The target is an anti-sigma factor antagonist from Eubacteriales.

Target sequence: MLDINMKENGKELTVELKGELNVGTSPELEQALKGKLEEVDKLIFDLSGLEYISSAGLRVLLFSHQTVSKNGTMIIRNLTDEVKDIFEVTGFSDAMNIE

Starting nanobody, numbered sequentially along the chain: EVQLQASGGGLVQAGGSLRLSCAASGRTSSIYAMAWFRQAPGKEREFVTAIDWSSGTTSYTDSVKGRFTISRDNAKNTVYLEMNSLKPEDTAVYYCATVSEEYSDSSGDPVLKVYWGQGTQVTVSS

Backbone model:
């Protein structure tokens, strides 16, 4: 189960995720982001509610970063300890702006 | 599900070298990456280095670049850390960690999980 809450403020998009970001739920996030990433200066993922992530989930975040980086920046906030460790061990932290 | 056994720590003089190893056992077929972290007394655990299990791509924290080398042996499910030009500031308990992708008991979908070894003490005297 993944709950996606999106908040738009001008050219800033905040995406709050709760639950699991995996092969089953990643398409829901992709669909919610469709058409929105090309027009923002700043994309914020608030991951305080993200309990689990899979490699499929990492790919969606990476794609989002690559897309937004053409015209803006992406920031990841509020990682839980386990997801933070996953990002560090996989090398994902080196690719991302994490606050 | 995955057990990690780290070894190779010890006492060494500044400028010296040590080689750590960490062997994974249990359900090792889904190892995604392995890494070394360290924790000095009174400090938070910090990332040292990691290696992607399939590609062999490595990353290092800045303070160890050029001095530490991570390597892997996929057949033995083992990661190594070669530590050269050791400094007193490298004194810490070194932990190996792995990320594996496993089916969740709750959802049945794949999820990434972190497993930690018990750590091995490295002490660098001045």
């Amino acid at each position: 189960m993944l709950d996606i809450n999106m908040k738009e403020n001008g050219k800033e998009l905040t995406v709050e995720l709760k639950g699991e970001l995996n092969v089953g739920t990643s398409p829901e996030l992709e669909q919610a982001l469709k058409g929105k990433l090309e027009e923002v200066d700043k994309l914020i993922f608030d991951l305080s509610g993200l309990e689990y992530i899979s490699s499929a989930g990492l790919r969606v975040l990476l794609f989002s970063h690559q897309t937004v980086s053409k015209n803006g920046t992406m920031i990841i906030r509020n990682l839980t300890d386990e997801v933070k460790d996953i990002f560090e061990v996989t090398g994902f932290s080196d690719a991302m702006n994490i606050e | 599900e995955v057990q990690l056994q780290a070894s190779g720590g010890g006492l060494v003089q500044a400028g010296g070298s040590l080689r750590l190893s960490c062997a994974a056992s249990g359900r090792t077929s889904s190892i995604y990456a392995m890494a070394w972290f360290r924790q000095a007394p009174g400090k938070e655990r910090e990332f040292v280095t990691a290696i992607d299990w399939s590609s062999g791509t490595t990353s290092y924290t800045d303070s160890v670049k050029g001095r530490f080398t991570i390597s892997r042996d996929n057949a033995k499910n083992t990661v190594y850390l070669e530590m050269n030009s050791l400094k007193p500031e490298d004194t810490a308990v070194y932990y190996c960690a792995t990320v594996s992708e496993e089916y969740s008991d709750s959802s049945g979908d794949p999820v990434l999980k972190v497993y930690w070894g018990q750590g091995t003490q490295v002490t660098v005297s001045s």

All structures here, and every rise, fall or lack of change in affinity, are computed estimates rather than measurements.

Round 1: What does A33V/L112V do to the starting nanobody?

Prediction: Computed affinity falls sharply. In the parent, CDR1 residue A33 touches target V89, while CDR3 residue L112 makes a backbone hydrogen bond with target I53 and rests against I53, S54, L58 and I86. The variant has no reliable pose. Valine may crowd the first site or underfill the second.

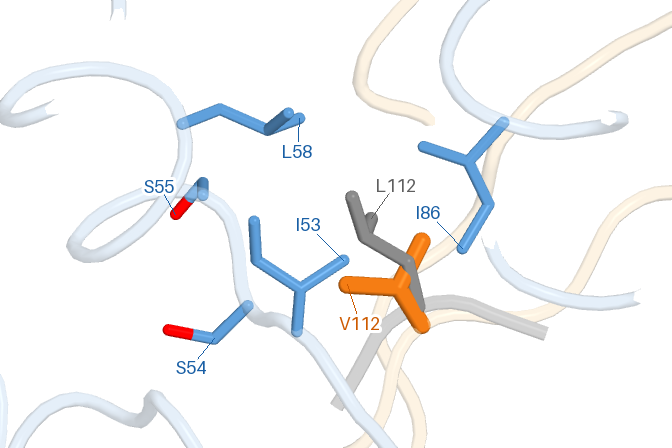
L112V beside target I53, L58 and I86, with the old side chain gray, the new one orange and target residues blue. Throughout, dashed lines are the polar contacts of just the one model drawn; some don't hold up in repeat predictions, and the text doesn't count them.

Round 2: How does Y32A/E101I fare?

Prediction: Predicted affinity drops steeply. The parent's Y32, in CDR1, lies against target S55 and T90, and E101, in CDR3, hydrogen-bonds to S55. The substitutions remove an aromatic ring and a hydrogen-bonding side chain together. No dependable pose emerges, and their effects cannot be separated.

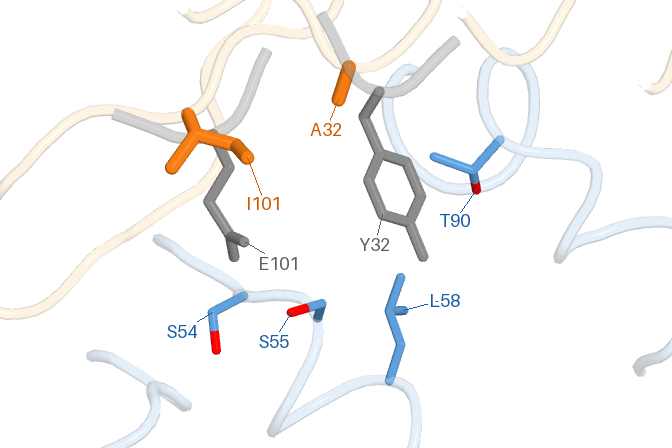
Y32A/E101I near target S55, L58 and T90.

Round 3: What follows from E101L/L112K in CDR3?

Prediction: Modelled affinity falls a long way, and the binding geometry is uncertain. Leucine cannot reproduce the side-chain hydrogen bonding of E101 to target S55. Lysine brings a charge where L112 meets the target's nonpolar L58 and I86, which is plausibly costly.

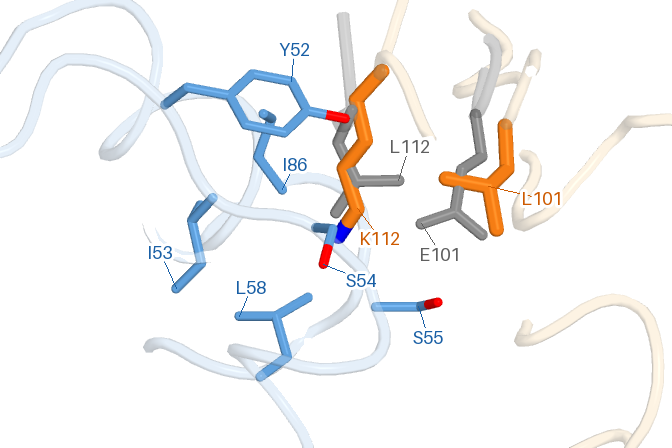
L112K/E101L with target I53, S55, L58 and I86.

Round 4: What is the effect of V99M/E101H in CDR3?

Prediction: There is a large fall in predicted affinity. M99 touches target I86, V89 and T90 just as valine does, but H101 finds no stable partner in place of S55. The binder's Y32 also leaves target S55 and T90, and its S107 loses a hydrogen bond to target E20, suggesting a wider disturbance of the loops.

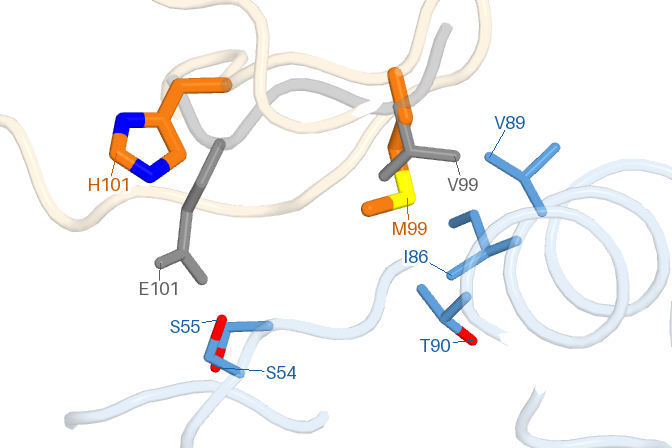
V99M/E101H near target S55, I86, V89 and T90.

Round 5: How does Y32W/S107Y compare with the parent?

Prediction: Computed affinity falls markedly. The larger W32 keeps target S55 but trades T90 for L58. In CDR3, Y107 rests on target N22 instead of hydrogen-bonding to E20. The binder's D109 and P110 gain hydrogen bonds while E101 loses its bond to the target S55 backbone, so the loop appears to rearrange without benefit.

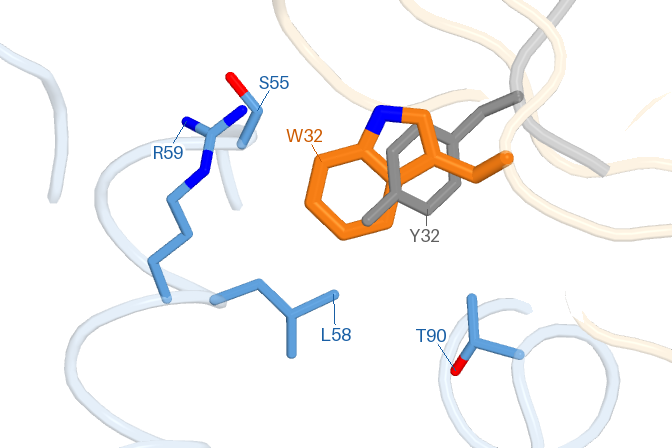
Y32W beside target S55, L58 and T90.

Round 6: What happens with V99I/S106R in CDR3?

Prediction: Predicted affinity plunges, and the variant cannot be placed with confidence. The parent's V99 sits against target I86, V89 and T90, where even an extra methyl group may be too much. S106 only grazes target E20, and arginine's opposite charge to that residue does not rescue the pair.

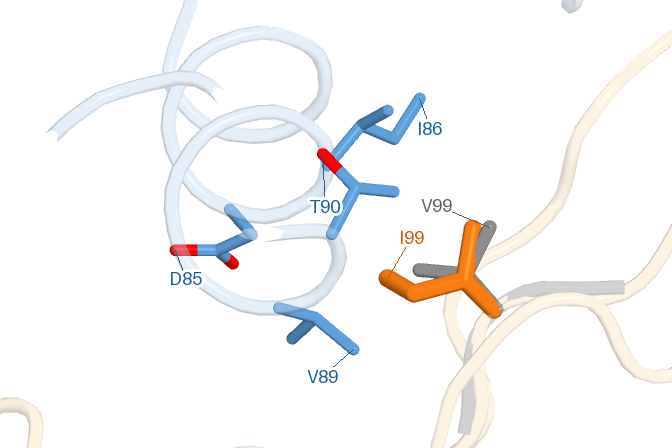
V99I laid onto the parent's pose, with target I86, V89 and T90.

Round 7: Where does M34S/S107K leave the design?

Prediction: Modelled affinity falls heavily, with no trustworthy pose. M34 in CDR1 only brushes target V89, but this position usually points into the nanobody core, so serine may undermine the loop's support. Lysine also replaces the short S107 hydroxyl that hydrogen-bonds to target E20. Either could be responsible.

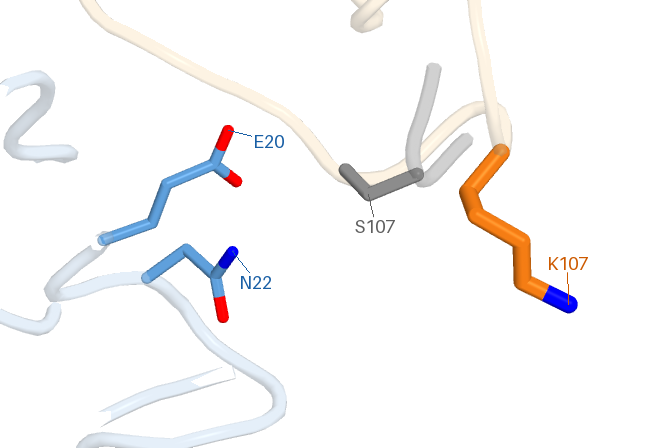
S107K near target E20 and N22.

Round 8: What does A35L do on its own?

Prediction: This CDR1 substitution makes predicted affinity fall sharply. The parent's A35 meets target V89, as do its A33, A50 and V99. Leucine yields no reliable pose, probably because the space around V89 cannot take a larger side chain here, even a nonpolar one.

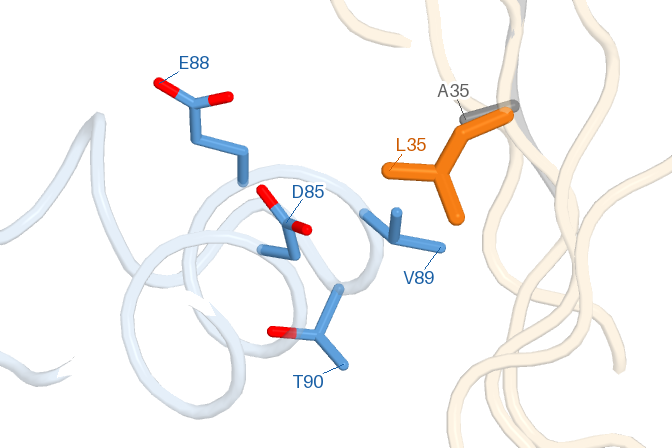
A35L laid onto the parent's pose, with target E88, V89 and T90.

Round 9: What does D105P in CDR3 do?

Prediction: Computed affinity rises, and D105P is carried forward. Aspartate has no lasting contact, whereas proline lies against target Y52. The binder's K113 gains a salt bridge with target E82, which V114 now touches too, although E101 loses its bond to the target S55 backbone. Proline suits an aromatic face and may also stiffen the loop in a useful shape.

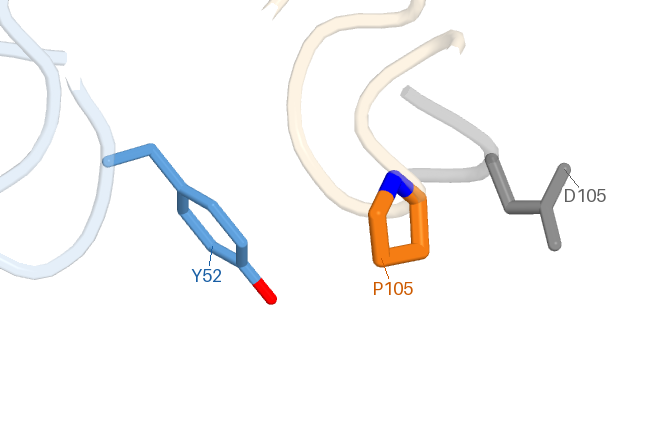
D105P beside target Y52.

Round 10: How does the new parent respond to S104R in CDR3?

Prediction: Predicted affinity falls. The S104 hydrogen bond to target E20 becomes a salt bridge, but the binder's S107 loses its own bond to E20, and K113 no longer rests against target E82. Small gains at binder E101 and L112 do not compensate. Long arginine may displace a better arrangement of short polar side chains.

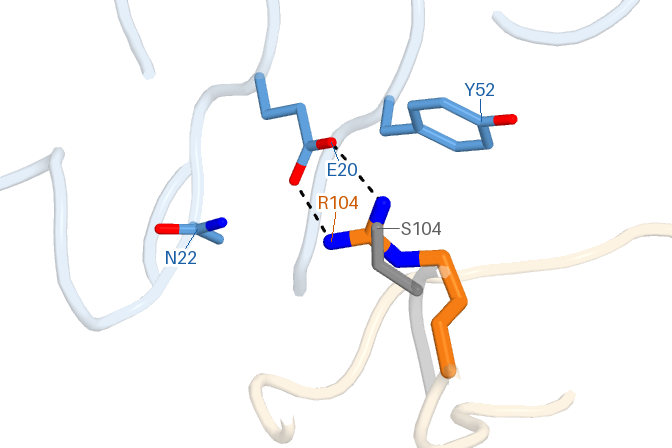
S104R with target E20, N22 and Y52.

Round 11: What comes of Y32H/V99W?

Prediction: The fall in modelled affinity is large. H32 gives up tyrosine's contacts with target S55 and T90, while W99 keeps V89 and T90 but loses I86. The binder's A33 and A50 also leave target V89, though V114 reaches it. Tryptophan may be wedging this close-fitting region apart.

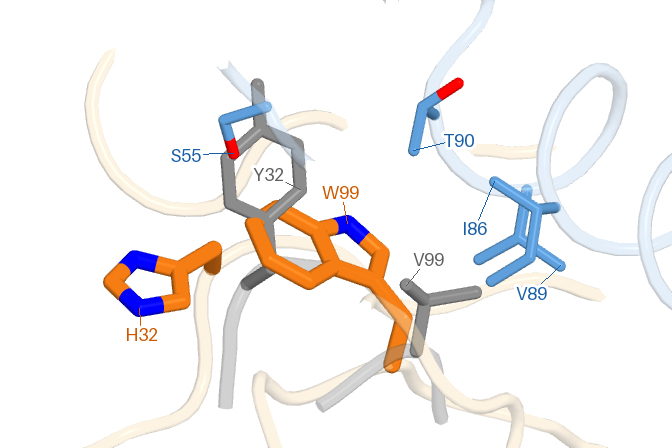
V99W/Y32H near target S55, I86, V89 and T90.

Round 12: How does S104N/L112R fare?

Prediction: Computed affinity drops steeply, and no credible pose is found. Asparagine could in principle keep the S104 hydrogen bond to target E20. Arginine is the likelier problem, since it puts a charge where leucine meets target L58 and I86, but the pair does not isolate it.

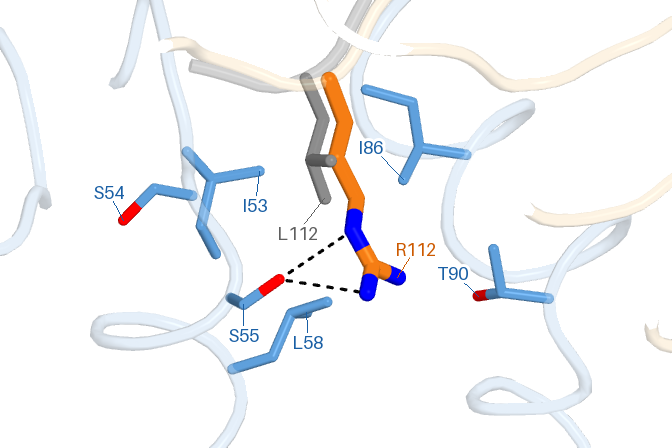
L112R beside target I53, L58 and I86.

Round 13: What is the result of V99M/P110N in CDR3?

Prediction: Predicted affinity falls substantially. M99 retains target I86, V89 and T90, and N110, like proline, only skims target N22 and S54. Despite gains at binder E101 and D109, A33 loses target V89, and both S104 and S107 lose their bonds to target E20. Methionine's length or the removal of proline's rigidity could shift the loop.

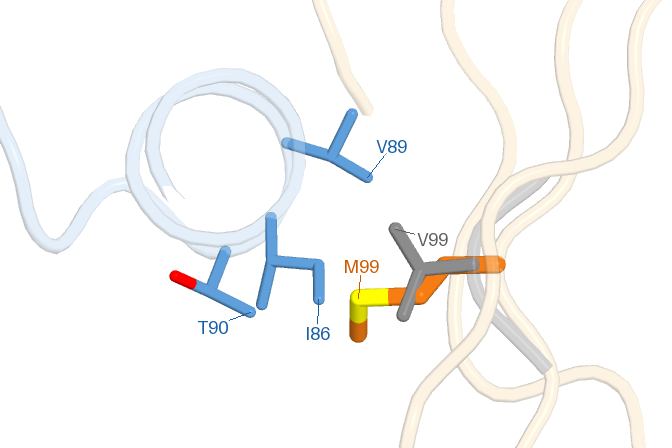
V99M with target I86, V89 and T90.

Round 14: What does V99I/E101F do?

Prediction: Modelled affinity ends up far lower. I99 keeps target I86 and V89 but loses T90, and F101 finds nothing to replace the hydrogen bond to target S55. Binder S106 gains a bond to target E20, while A33 leaves target V89 and V114 leaves target D85. Crowding at position 99 would fit every replacement tried there, though none is tested alone.

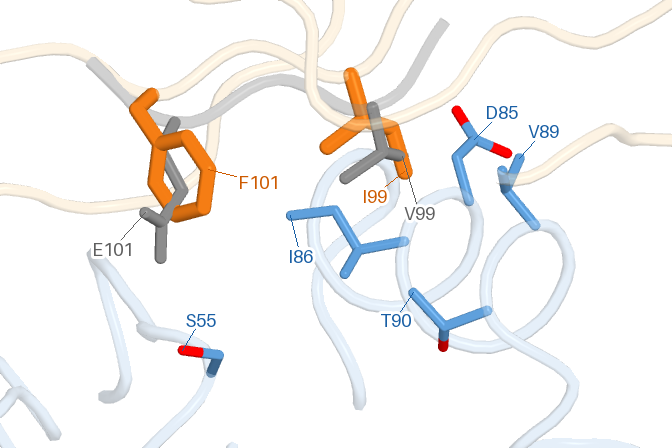
V99I/E101F near target S55, I86, V89 and T90.

Round 15: How does S104N/D109F in CDR3 compare with the parent?

Prediction: Predicted affinity rises, and both substitutions join D105P in the parent. N104 preserves the hydrogen bond to target E20. Where aspartate touches only target V23, F109 spreads across N22, V23 and G24, a stretch of loop that plausibly suits a flat ring. Binder E101 regains its bond to the target S55 backbone, while K113 and V114 lose links to target E82. Neither substitution can be credited alone.

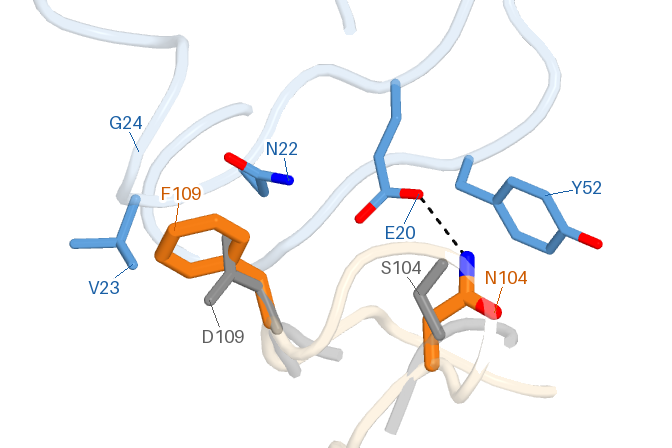
D109F/S104N with target E20, N22, V23 and G24.

Round 16: What happens with E101N/F109Y?

Prediction: Computed affinity is essentially unchanged, so the parent stays. Y109 covers target N22, V23 and G24 as phenylalanine does. N101 loses contact with target S55, while binder K113 and V114 recover their links to target E82. The E101 hydrogen bonds therefore seem dispensable in this setting, which cautions against blaming earlier falls on their loss alone.

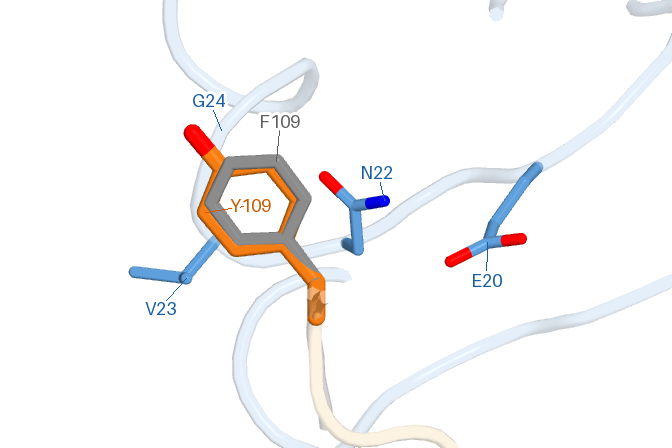
F109Y beside target N22, V23 and G24.

Round 17: What is the effect of A50K/S107R?

Prediction: Predicted affinity falls sharply. In CDR2, K50 gives up alanine's contact with target V89 to touch T90 and G91, hydrogen-bonding to the T90 backbone. R107 replaces serine's hydrogen bond to target E20 with a salt bridge and touches Y52. However, binder N104 and V111 lose target E20, and V99 loses target I86. The long, charged side chains seem to disrupt more than they add.

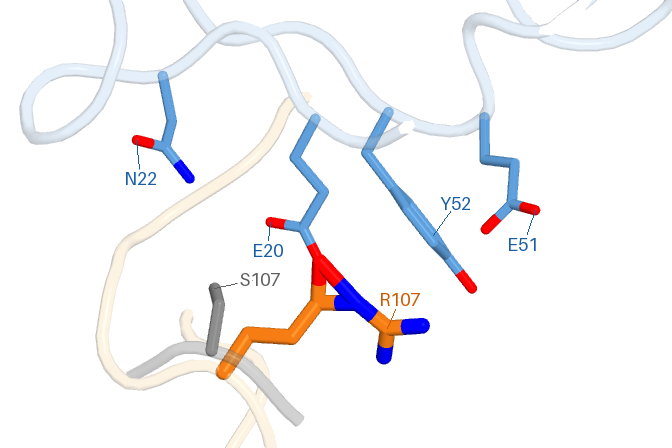
S107R near target E20 and Y52.

Round 18: What follows from Y103P/V114L in CDR3?

Prediction: Modelled affinity rises, and both substitutions are kept. L114 retains valine's contacts with target D85 and I86 and extends to E82, while framework residue F37 of the binder gains target D85. Leucine's reach may improve the fit along this helix. Neither Y103 nor P103 has a steady contact, so any contribution from proline is probably through loop shape.

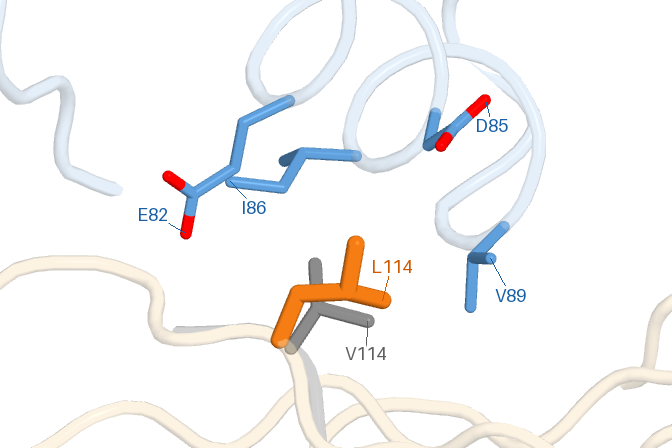
V114L beside target E82, D85 and I86.

The best design overall carries Y103P/S104N/D105P/D109F/V114L. Its predicted affinity is far above that of the starting nanobody, and its interface is modelled with confidence.

Final sequence: EVQLQASGGGLVQAGGSLRLSCAASGRTSSIYAMAWFRQAPGKEREFVTAIDWSSGTTSYTDSVKGRFTISRDNAKNTVYLEMNSLKPEDTAVYYCATVSEEPNPSSGFPVLKLYWGQGTQVTVSS

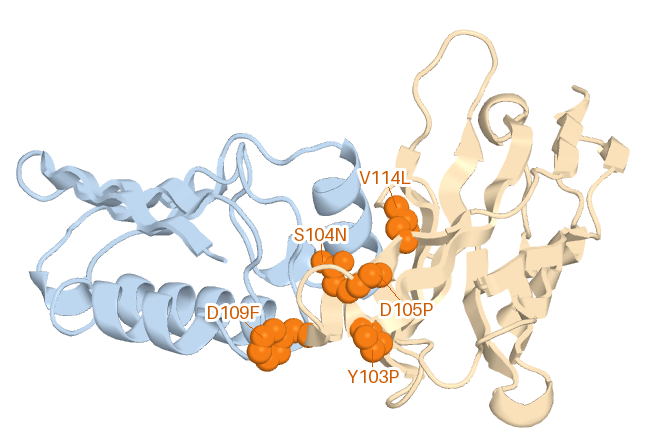
The whole final complex, with the target pale blue, the binder pale orange and side chains that differ from the start as orange spheres.

The predictions favor a close, largely nonpolar fit around target I86, V89 and T90. That means small side chains at binder A33, A35 and A50, valine at 99, and Y32 against target S55 and T90. They also favor leucine at 112, with its backbone bonded to target I53 and its side chain against L58 and I86. Of these positions, only 35 is tested alone. Binder L114, supported by framework F37, F47 and W116, covers the target's helical stretch from E82 to V89.

On the target's loops, the predictions favor short polar side chains at binder 104 and 107 for E20, and an aromatic ring at 109 over N22, V23 and G24. Proline at 105 helps, and proline at 103 is compatible with a gain. E101 bonds to target S55, although asparagine is tolerated there alongside F109Y.

The changes to avoid, on these predictions, are added bulk around target V89, a shorter or charged residue at binder 112, and long basic side chains facing target E20, even when they form a salt bridge.